The target is a Bacteroidota protein containing a group II intron maturase-specific domain, and the sequence used here may be just one domain of it. The site is a mostly helical surface where hydrophobic side chains lie among charged ones.

Target sequence: MSNLTFWAFTFKPRWIKDKGRKAHLSFTPAISNKRRKRIGQTLYKLKIHRMVQFSIHDIAILLEPKIRGWINYYGKFRFSEMRKVFRVLNYRLMMWVRNKYRRFRKKIKTHAFRWLCNVARQYPNTFVHWQYGFRP

Starting design, a 64-residue minibinder built on three helices: DLEELAERIASAKSAREGLRLYKQFRAEVERAGLSGEPRTQRLADELTEVVLSLPLRELRRRRR

A model of the two together, with the target as the first chain:
């Protein structure tokens, strides 16, 4: 059995009821809130460092809704906690750099981190959180 | 349509296929004017996890 079968069964019935117009999806806010309250667990479970088949831009597209949701959840009132979350995300991206590019596998982590910092300096809009000032 | 794209993402055989369909889904969200709609954003968030759960066996970008 695959996660795809579970997803289709779990999400498809609810989603189909809105088919008659522009896609307008209905599912409980509790799922979103639970995920936002457990952002650290989400970052761990995503296994970003293993996504070596994707480019950094592909990862940014996939993470965009999560990053925007986290920024909205924390807002201006929890800036220091939001900074901690995105520091972890940038660390996970650094580990992805080490895993994707063989020239970093035998080097200390600072080499991969420097590469990521250079990308963020040259392309500060790649990730949503970089745009908000949370660069590596 | 967004529903069809979501079903195709869930049925994708690889993470690469899932990502291609995910990009189509995001483009259709923008075309339909739903990028800021909260329920559509939540679906996009859920579909990210679906794509990331797809098989990683086709790591074509690894060097040998």
């Amino acid at each position: 059995m695959s996660n795809l079968t579970f997803w289709a069964f779990t999400f498809k019935p609810r989603w189909i009821k809105d088919k008659g117009r522009k896609a307008h999806l209905s599912f409980t806010p509790a799922i979103s809130n639970k995920r936002r309250k457990r952002i650290g667990q989400t970052l761990y479970k995503l296994k970003i460092h293993r996504m070596v088949q994707f480019s950094i831009h592909d990862i940014a597209i996939l993470l965009e809704p999560k990053i925007r949701g986290w920024i909205n959840y924390y807002g201006k009132f929890r800036f220091s906690e939001m900074r901690k979350v995105f520091r972890v995300l940038n660390y996970r991206l650094m580990m992805w750099v080490r895993n994707k590019y063989r020239r970093f596998r035998k080097k200390i982590k600072t080499h991969a981190f420097r590469w990521l910092c250079n990308v963020a300096r040259q392309y500060p809009n790649t990730f949503v959180h970089w745009q908000y000032g949370f660069r590596p | 349509d967004l529903e069809e794209l979501a079903e195709r993402i869930a049925s994708a055989k690889s993470a690469r296929e899932g990502l291609r369909l995910y990009k189509q889904f995001r483009a259709e969200v923008e075309r339909a004017g739903l990028s800021g709609e909260p329920r559509t954003q939540r679906l996009a968030d859920e579909l990210t996890e679906v794509v990331l759960s797809l098989p990683l066996r086709e790591l074509r970008r690894r060097r040998r």

Every structure and every effect on binding described here comes from computational prediction, and none has been measured.

At the start, the binder's second helix lies against target F54, D58, I61, L62 and E64. Its third helix runs past target W15, P65, K66, L62, L46 and M51, while its first helix touches W15. Each candidate mutates the working design, meaning the best design so far, and is compared with it.

The first candidate changes A to F at position 10 and K to F at position 23. A10, in the first helix, has no steady target contact, while K23, in the second, forms a salt bridge with target D58 and rests against I61. What the pair does, basically, is reduce predicted binding by a large margin. No reliable pose emerges, so the new contacts cannot be read. Phenylalanine cannot pair with an aspartate, which makes the lost salt bridge a plausible cause, but the added bulk at position 10 could also be responsible. The starting design remains the working design.

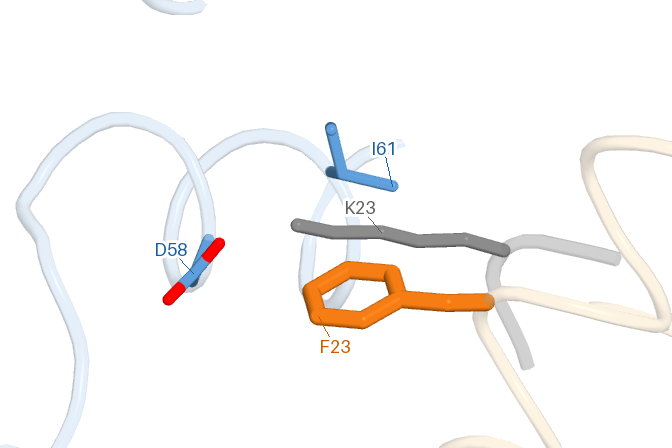
K to F at position 23 is shown near target D58 and I61, with the old side chain gray, the new one orange and the target's residues blue. These views use one predicted model apiece and draw its polar contacts as dashes; a bond that most other predictions lack is treated as absent in the text.

The next candidate changes E to D at position 49 and R to N at position 63. E49, in the third helix, lies against target K66 and forms a salt bridge with it; R63, in the tail, has no lasting contact. The binder's predicted grip on the target is thereby tightened. D49 keeps the salt bridge without the packing, and N63 remains free of the target. The pose shifts, and binder D45 also stops packing against K66 while keeping its own salt bridge. The shorter acid may suit the shifted pose, but the contacts do not explain the gain or assign it to either mutation. Both are carried forward in the new working design.

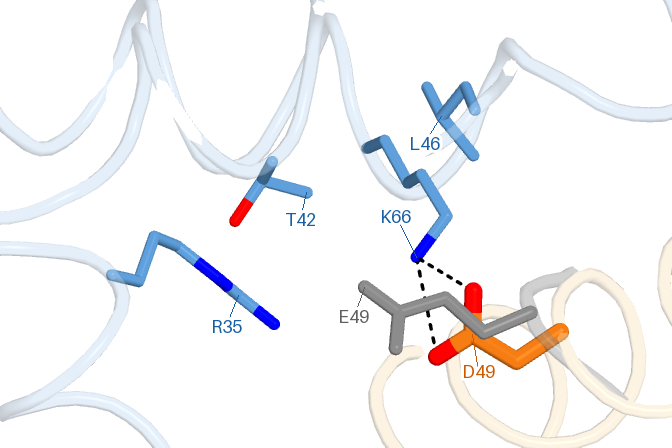
E to D at position 49 is shown with target R35, T42, L46 and K66.

Two third-helix mutations follow, R to H at position 39 and D to F at position 45. R39 has no steady partner, and D45 forms a salt bridge with target K66. In the prediction, the pair appears to compromise binding. H39 lies against target K19, and F45 against P65 and K66. Binder A10 gains a backbone hydrogen bond with target L4, but binder Y22 loses contact with L62. Binder T48 trades its hydrogen bond to the L62 backbone for one to K66. The ring at position 45 may cost both a charge pair and the fit around L62, although H39 could contribute. Neither mutation is kept.

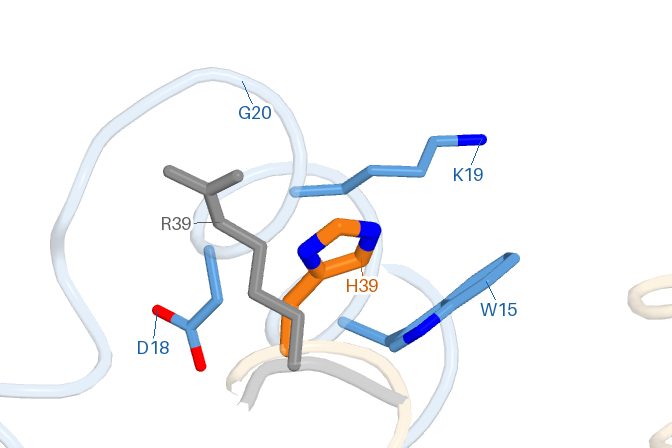
R to H at position 39 is shown with target W15, D18, K19 and G20.

Another candidate changes E to N at position 7 and E to D at position 46. E7, in the first helix, makes no steady contact. E46, in the third, sits against target F11 and pairs with R14. The model suggests that these mutations leave affinity about where it was. The pose shifts, and neither new residue holds a contact. Aspartate may be too short to reach R14, yet losing that bridge carries no evident net cost. The working design stands.

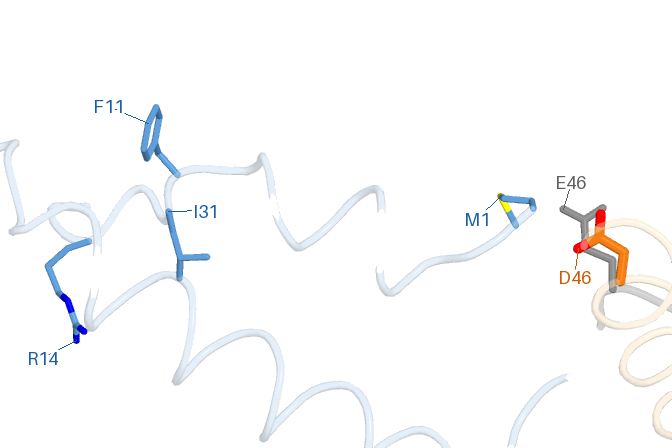
E to D at position 46 is shown with target M1, F11, R14 and I31.

E to D at position 46 is then combined with E to D at position 7, replacing the same F11 and R14 partner and the same uncontacted glutamate. The computed verdict is essentially unchanged binding. Again the pose moves and neither new residue engages the target; binder A15 also leaves target F54. Taken together, the two candidates suggest that the bridge to R14 is dispensable. These mutations are set aside too.

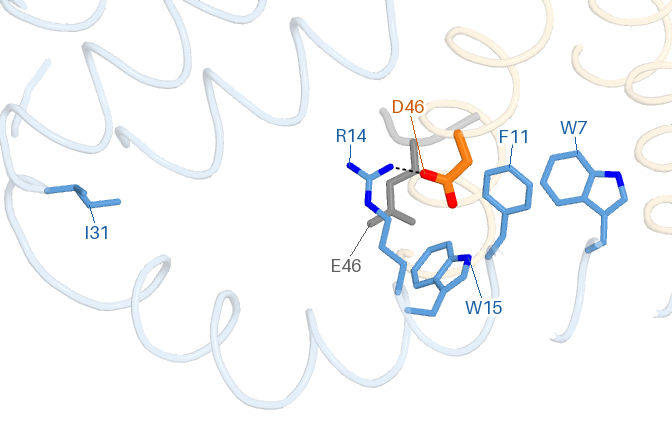
E to D at position 46 is shown with target W7, F11, R14, W15 and I31.

Next come A to L at position 10 and L to I at position 19. A10 has no steady contact, whereas L19, in the second helix, nestles against target F54, D58 and L62. With these in place, the binder is predicted to roughly match the working design. I19 touches the same residues, and L10 finds no partner. In a shifted pose, binder R26, D45 and V51 gain packing against target E64, K66 and F54, respectively. Isoleucine probably serves because it preserves the size and hydrophobicity of leucine. Neither mutation is adopted.

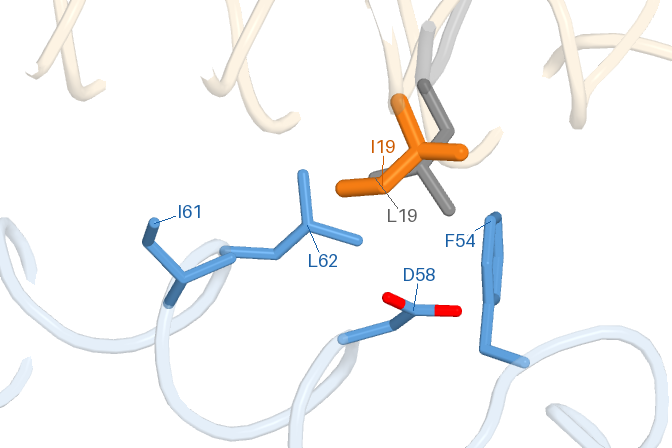
L to I at position 19 is shown with target F54, D58, I61 and L62.

The following candidate changes R to E at position 39 and L to V at position 43, both in the third helix. R39 has no settled contact, and L43 only grazes target W7. What this does to predicted binding is leave it much as it was. E39 brushes target R14 and W15, and V43 rests on F11, while the pose shifts and binder A15 loses F54. This end of the helix seems to tolerate both a charge reversal and a smaller hydrophobe. The working design is retained.

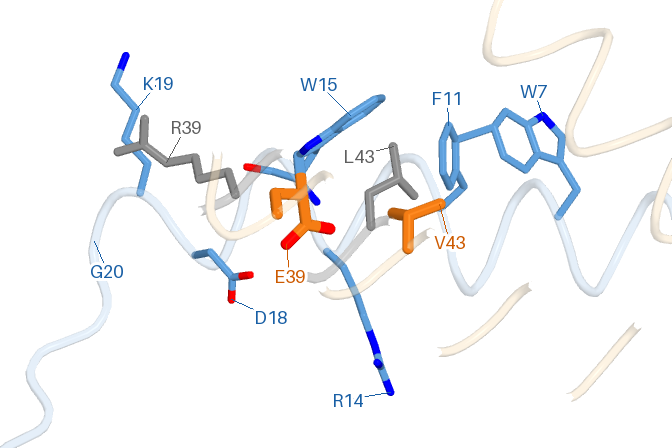
R to E at position 39 and L to V at position 43 are shown with target W7, F11, R14, W15 and D18.

The same two residues, the unengaged R39 and the L43 that skims target W7, are then altered by R to A at position 39 and L to A at position 43. The modelled grip stays about the same. A39 makes a backbone hydrogen bond to target W15 and touches D18, and A43 lies against F11 and W15. Binder E3, E7 and L47 pick up target I16, K12 and W7, respectively. Small side chains may let the helices approach more closely, but the added contacts bring no clear gain, and the candidate is not kept.

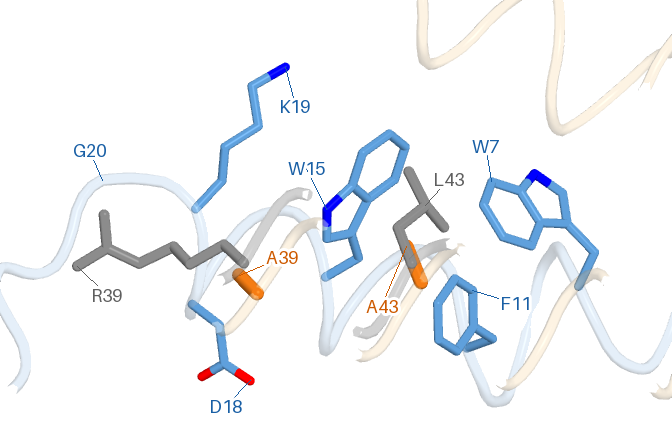
R to A at position 39 and L to A at position 43 are shown with target W7, F11, W15 and D18.

Another pairing is R to K at position 26 with Q to Y at position 41. R26, in the second helix, hydrogen-bonds to the backbone of target I61 and forms a salt bridge with E64. Q41, in the third, is at the fringe of target P65. By the prediction, the pair appears to be neutral. K26 keeps the salt bridge and packs against I61 without the hydrogen bond. Y41 lies on target P65 and G69 and hydrogen-bonds to their backbones. The retained positive charge may be enough, or the tyrosine may offset a loss. The working design does not change.

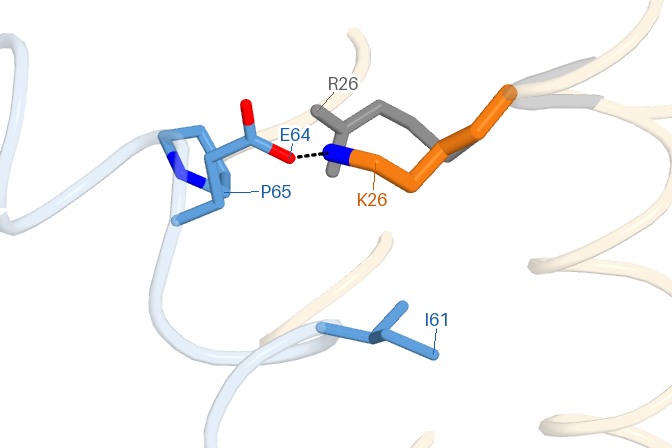
R to K at position 26 is shown with target I61, E64 and P65, with the old binder laid onto the new pose.

D to F at position 45 is next tried with L to Q at position 54. D45 pairs with target K66, while L54, just past the third helix, has no steady contact. The model suggests that these mutations leave affinity lower than before. F45 lies against P65 and K66 and makes a backbone hydrogen bond to K66; Q54 stays unengaged. The pose shifts, and although binder T48 and L52 gain packing, Y22 leaves target L62, and R26 and T48 lose their hydrogen bonds to the target backbone. Both F45 candidates disturb the contacts with L62, which points to the phenylalanine as the likely cause. The candidate is dropped.

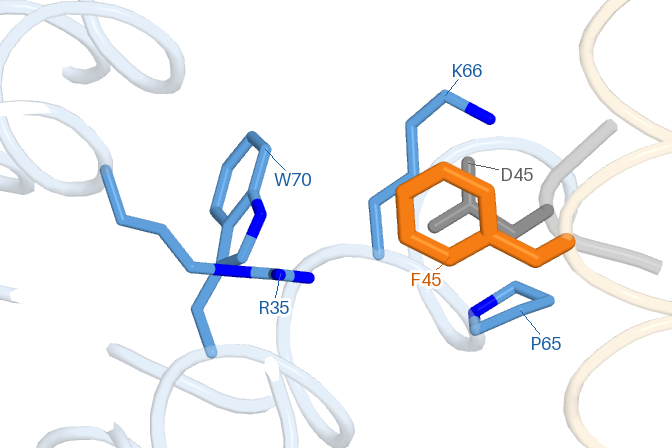
D to F at position 45 is shown with target R35, P65, K66 and W70.

A further candidate changes R to A at position 39, where the arginine has no regular partner, and D to E at position 45, where the aspartate bridges to target K66. The predicted verdict is about the same binding. A39 touches target D18. E45 packs against P65 and K66 and forms its salt bridge with target R35 instead. Binder L2 gains target W15, and binder E3 gains W7 and K12. With basic residues nearby, position 45 seems to accept either acid. The working design stays.

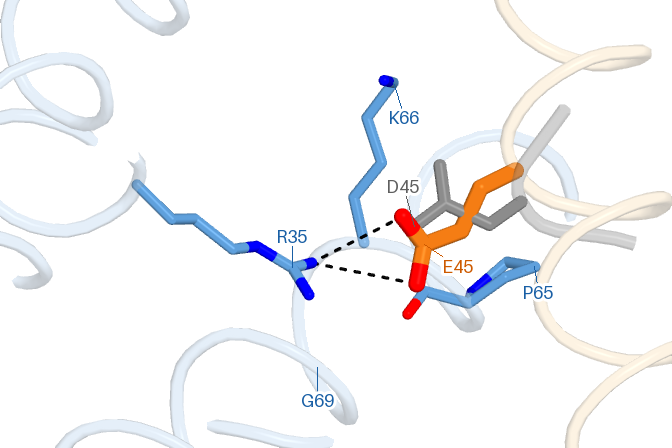
D to E at position 45 is shown with target R35, P65, K66 and G69.

Then come Y to L at position 22 and R to W at position 42. Y22, in the second helix, covers target I61 and L62; R42, in the third, has no steady contact. With these in place, the binder is predicted to fall far short of the working design. It has no trustworthy pose. Leucine may cover the hydrophobic patch less well than the ring does, or the tryptophan may crowd the interface. Both are discarded.

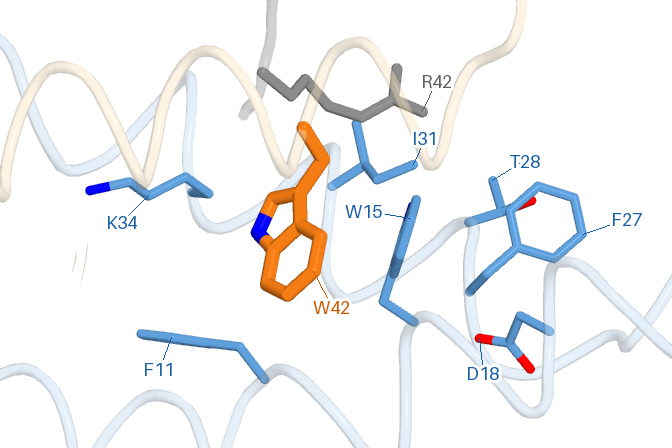
R to W at position 42 is shown with target F11, W15, D18, F27 and I31.

Y to L at position 22 also appears alongside L to V at position 19. The original residues together lie across target F54, D58, I61 and L62. What this pair does is sharply reduce predicted binding, and no dependable pose is found. Both side chains shrink over the same patch, probably leaving it poorly filled. The repeat casts suspicion on L22, though it is never tested alone. The working design is unchanged.

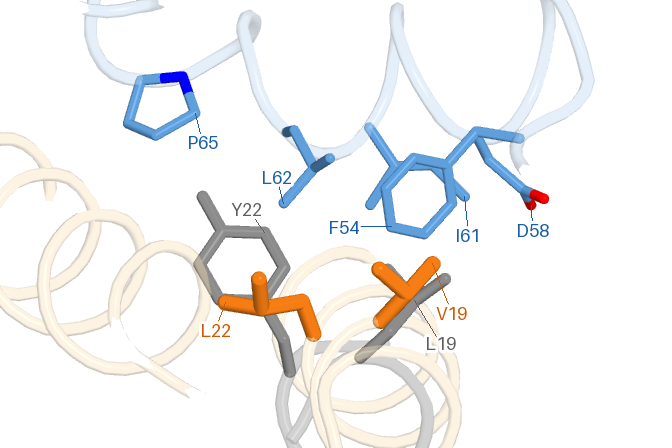
L to V at position 19 and Y to L at position 22 are shown with target F54, D58, I61, L62 and P65.

In the third helix, the binder is altered by T to F at position 48 and L to Y at position 52. T48 hydrogen-bonds to the backbone of target L62 and fits against L62 and K66, while L52 touches target M51. The predicted grip is greatly loosened, and the binder cannot be placed with confidence. Phenylalanine lacks the threonine hydroxyl, and two rings a helical turn apart may be too bulky here. Their separate effects are unknown, and neither is kept.

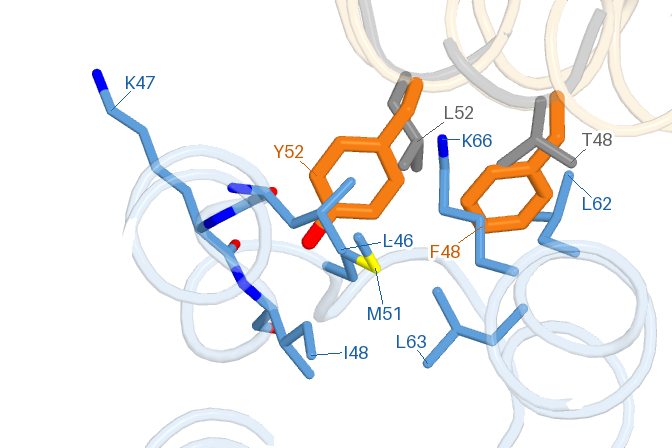
T to F at position 48 and L to Y at position 52 are shown with target L46, M51, L62 and K66, with the variant laid onto the earlier design's pose.

The next mutations are R to N at position 39 and R to D at position 42, replacing third-helix arginines that lack steady contacts. As modelled, they appear to be neutral. N39 skims target W15, A23 and F27. D42 touches target I31 and forms a salt bridge with R35, and binder D45 regains its packing against K66. An acid suits this basic neighborhood, but the contacts do not explain why no gain follows. The working design holds.

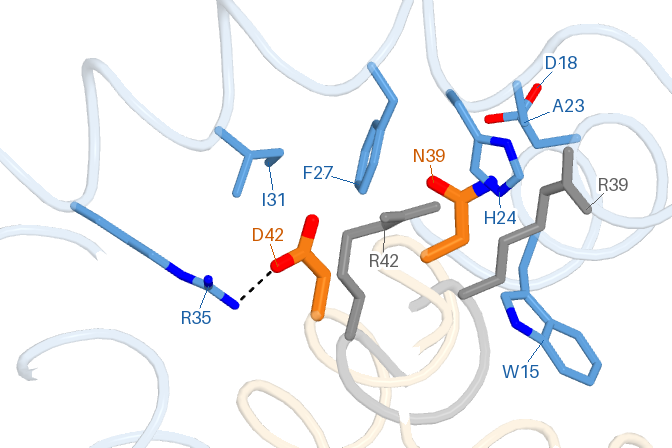
R to N at position 39 and R to D at position 42 are shown with target W15, A23, F27, I31 and R35.

Another candidate changes A to R at position 15 and R to A at position 39. A15, in the second helix, rests on target F54, and R39 has no steady contact. The model suggests that the pair leaves affinity higher than before. R15 still lies against F54, and A39 meets target D18 and K19. Binder L2 gains target W15, and binder A10 gains N3 and L4. Arginine may offer the aromatic ring more surface, while alanine may let the third helix settle closer. Since A39 brings no gain in its other pairings, R15 or the combination probably matters, but R15 is not tested alone. Both mutations are carried forward.

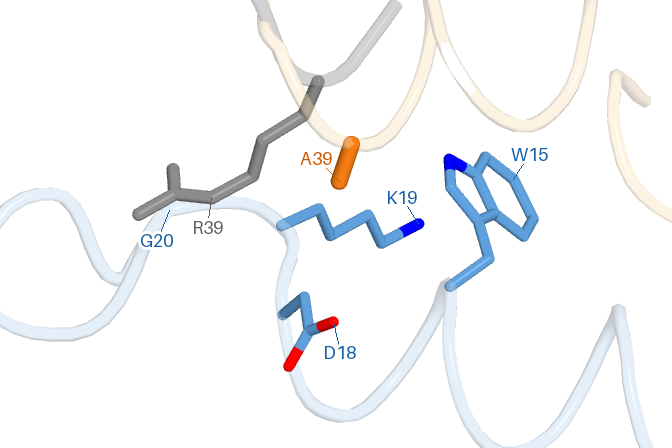
R to A at position 39 is shown with target W15, D18, K19 and G20.

This is the best design overall, with a confidently modelled interface and far better predicted binding than the start. It carries A to R at position 15, R to A at position 39, E to D at position 49 and R to N at position 63.

Final design: DLEELAERIASAKSRREGLRLYKQFRAEVERAGLSGEPATQRLADELTDVVLSLPLRELRRRNR

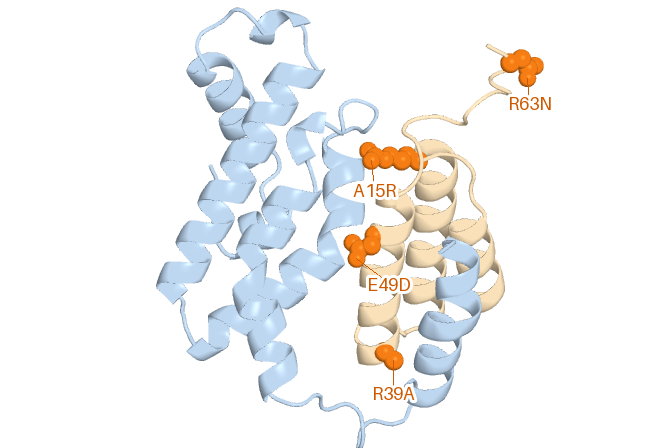
The whole final complex is shown with the target pale blue, the binder pale orange and the side chains that differ from the start as orange spheres.

The predictions favor a binder that covers target F54, I61 and L62 closely, with leucine or isoleucine at position 19, tyrosine at 22 and, in the best design, arginine at 15. Around that patch they favor complementary charges: lysine at 23 for target D58, arginine or lysine at 26 for E64, and acids at 45 and 49 beside K66. Threonine at 48 supplies a hydrogen bond to the L62 backbone, and leucine at 52 meets target M51. The first helix and the early third helix extend the interface across target W7, F11 and W15. Positions 39, 43 and 46 are fairly forgiving there, with alanine at 39 in the best design.

The predictions disfavor aromatic replacements at 23, 45, 48 and 52, and shrinking the side chains at 19 and 22 together. All of these come from paired mutations, so the warnings are firmest where they recur, for phenylalanine at 45 and leucine at 22. New contacts at the edges often leave predicted binding unchanged, so the predictions favor preserving the fit around target L62 over simply adding contacts.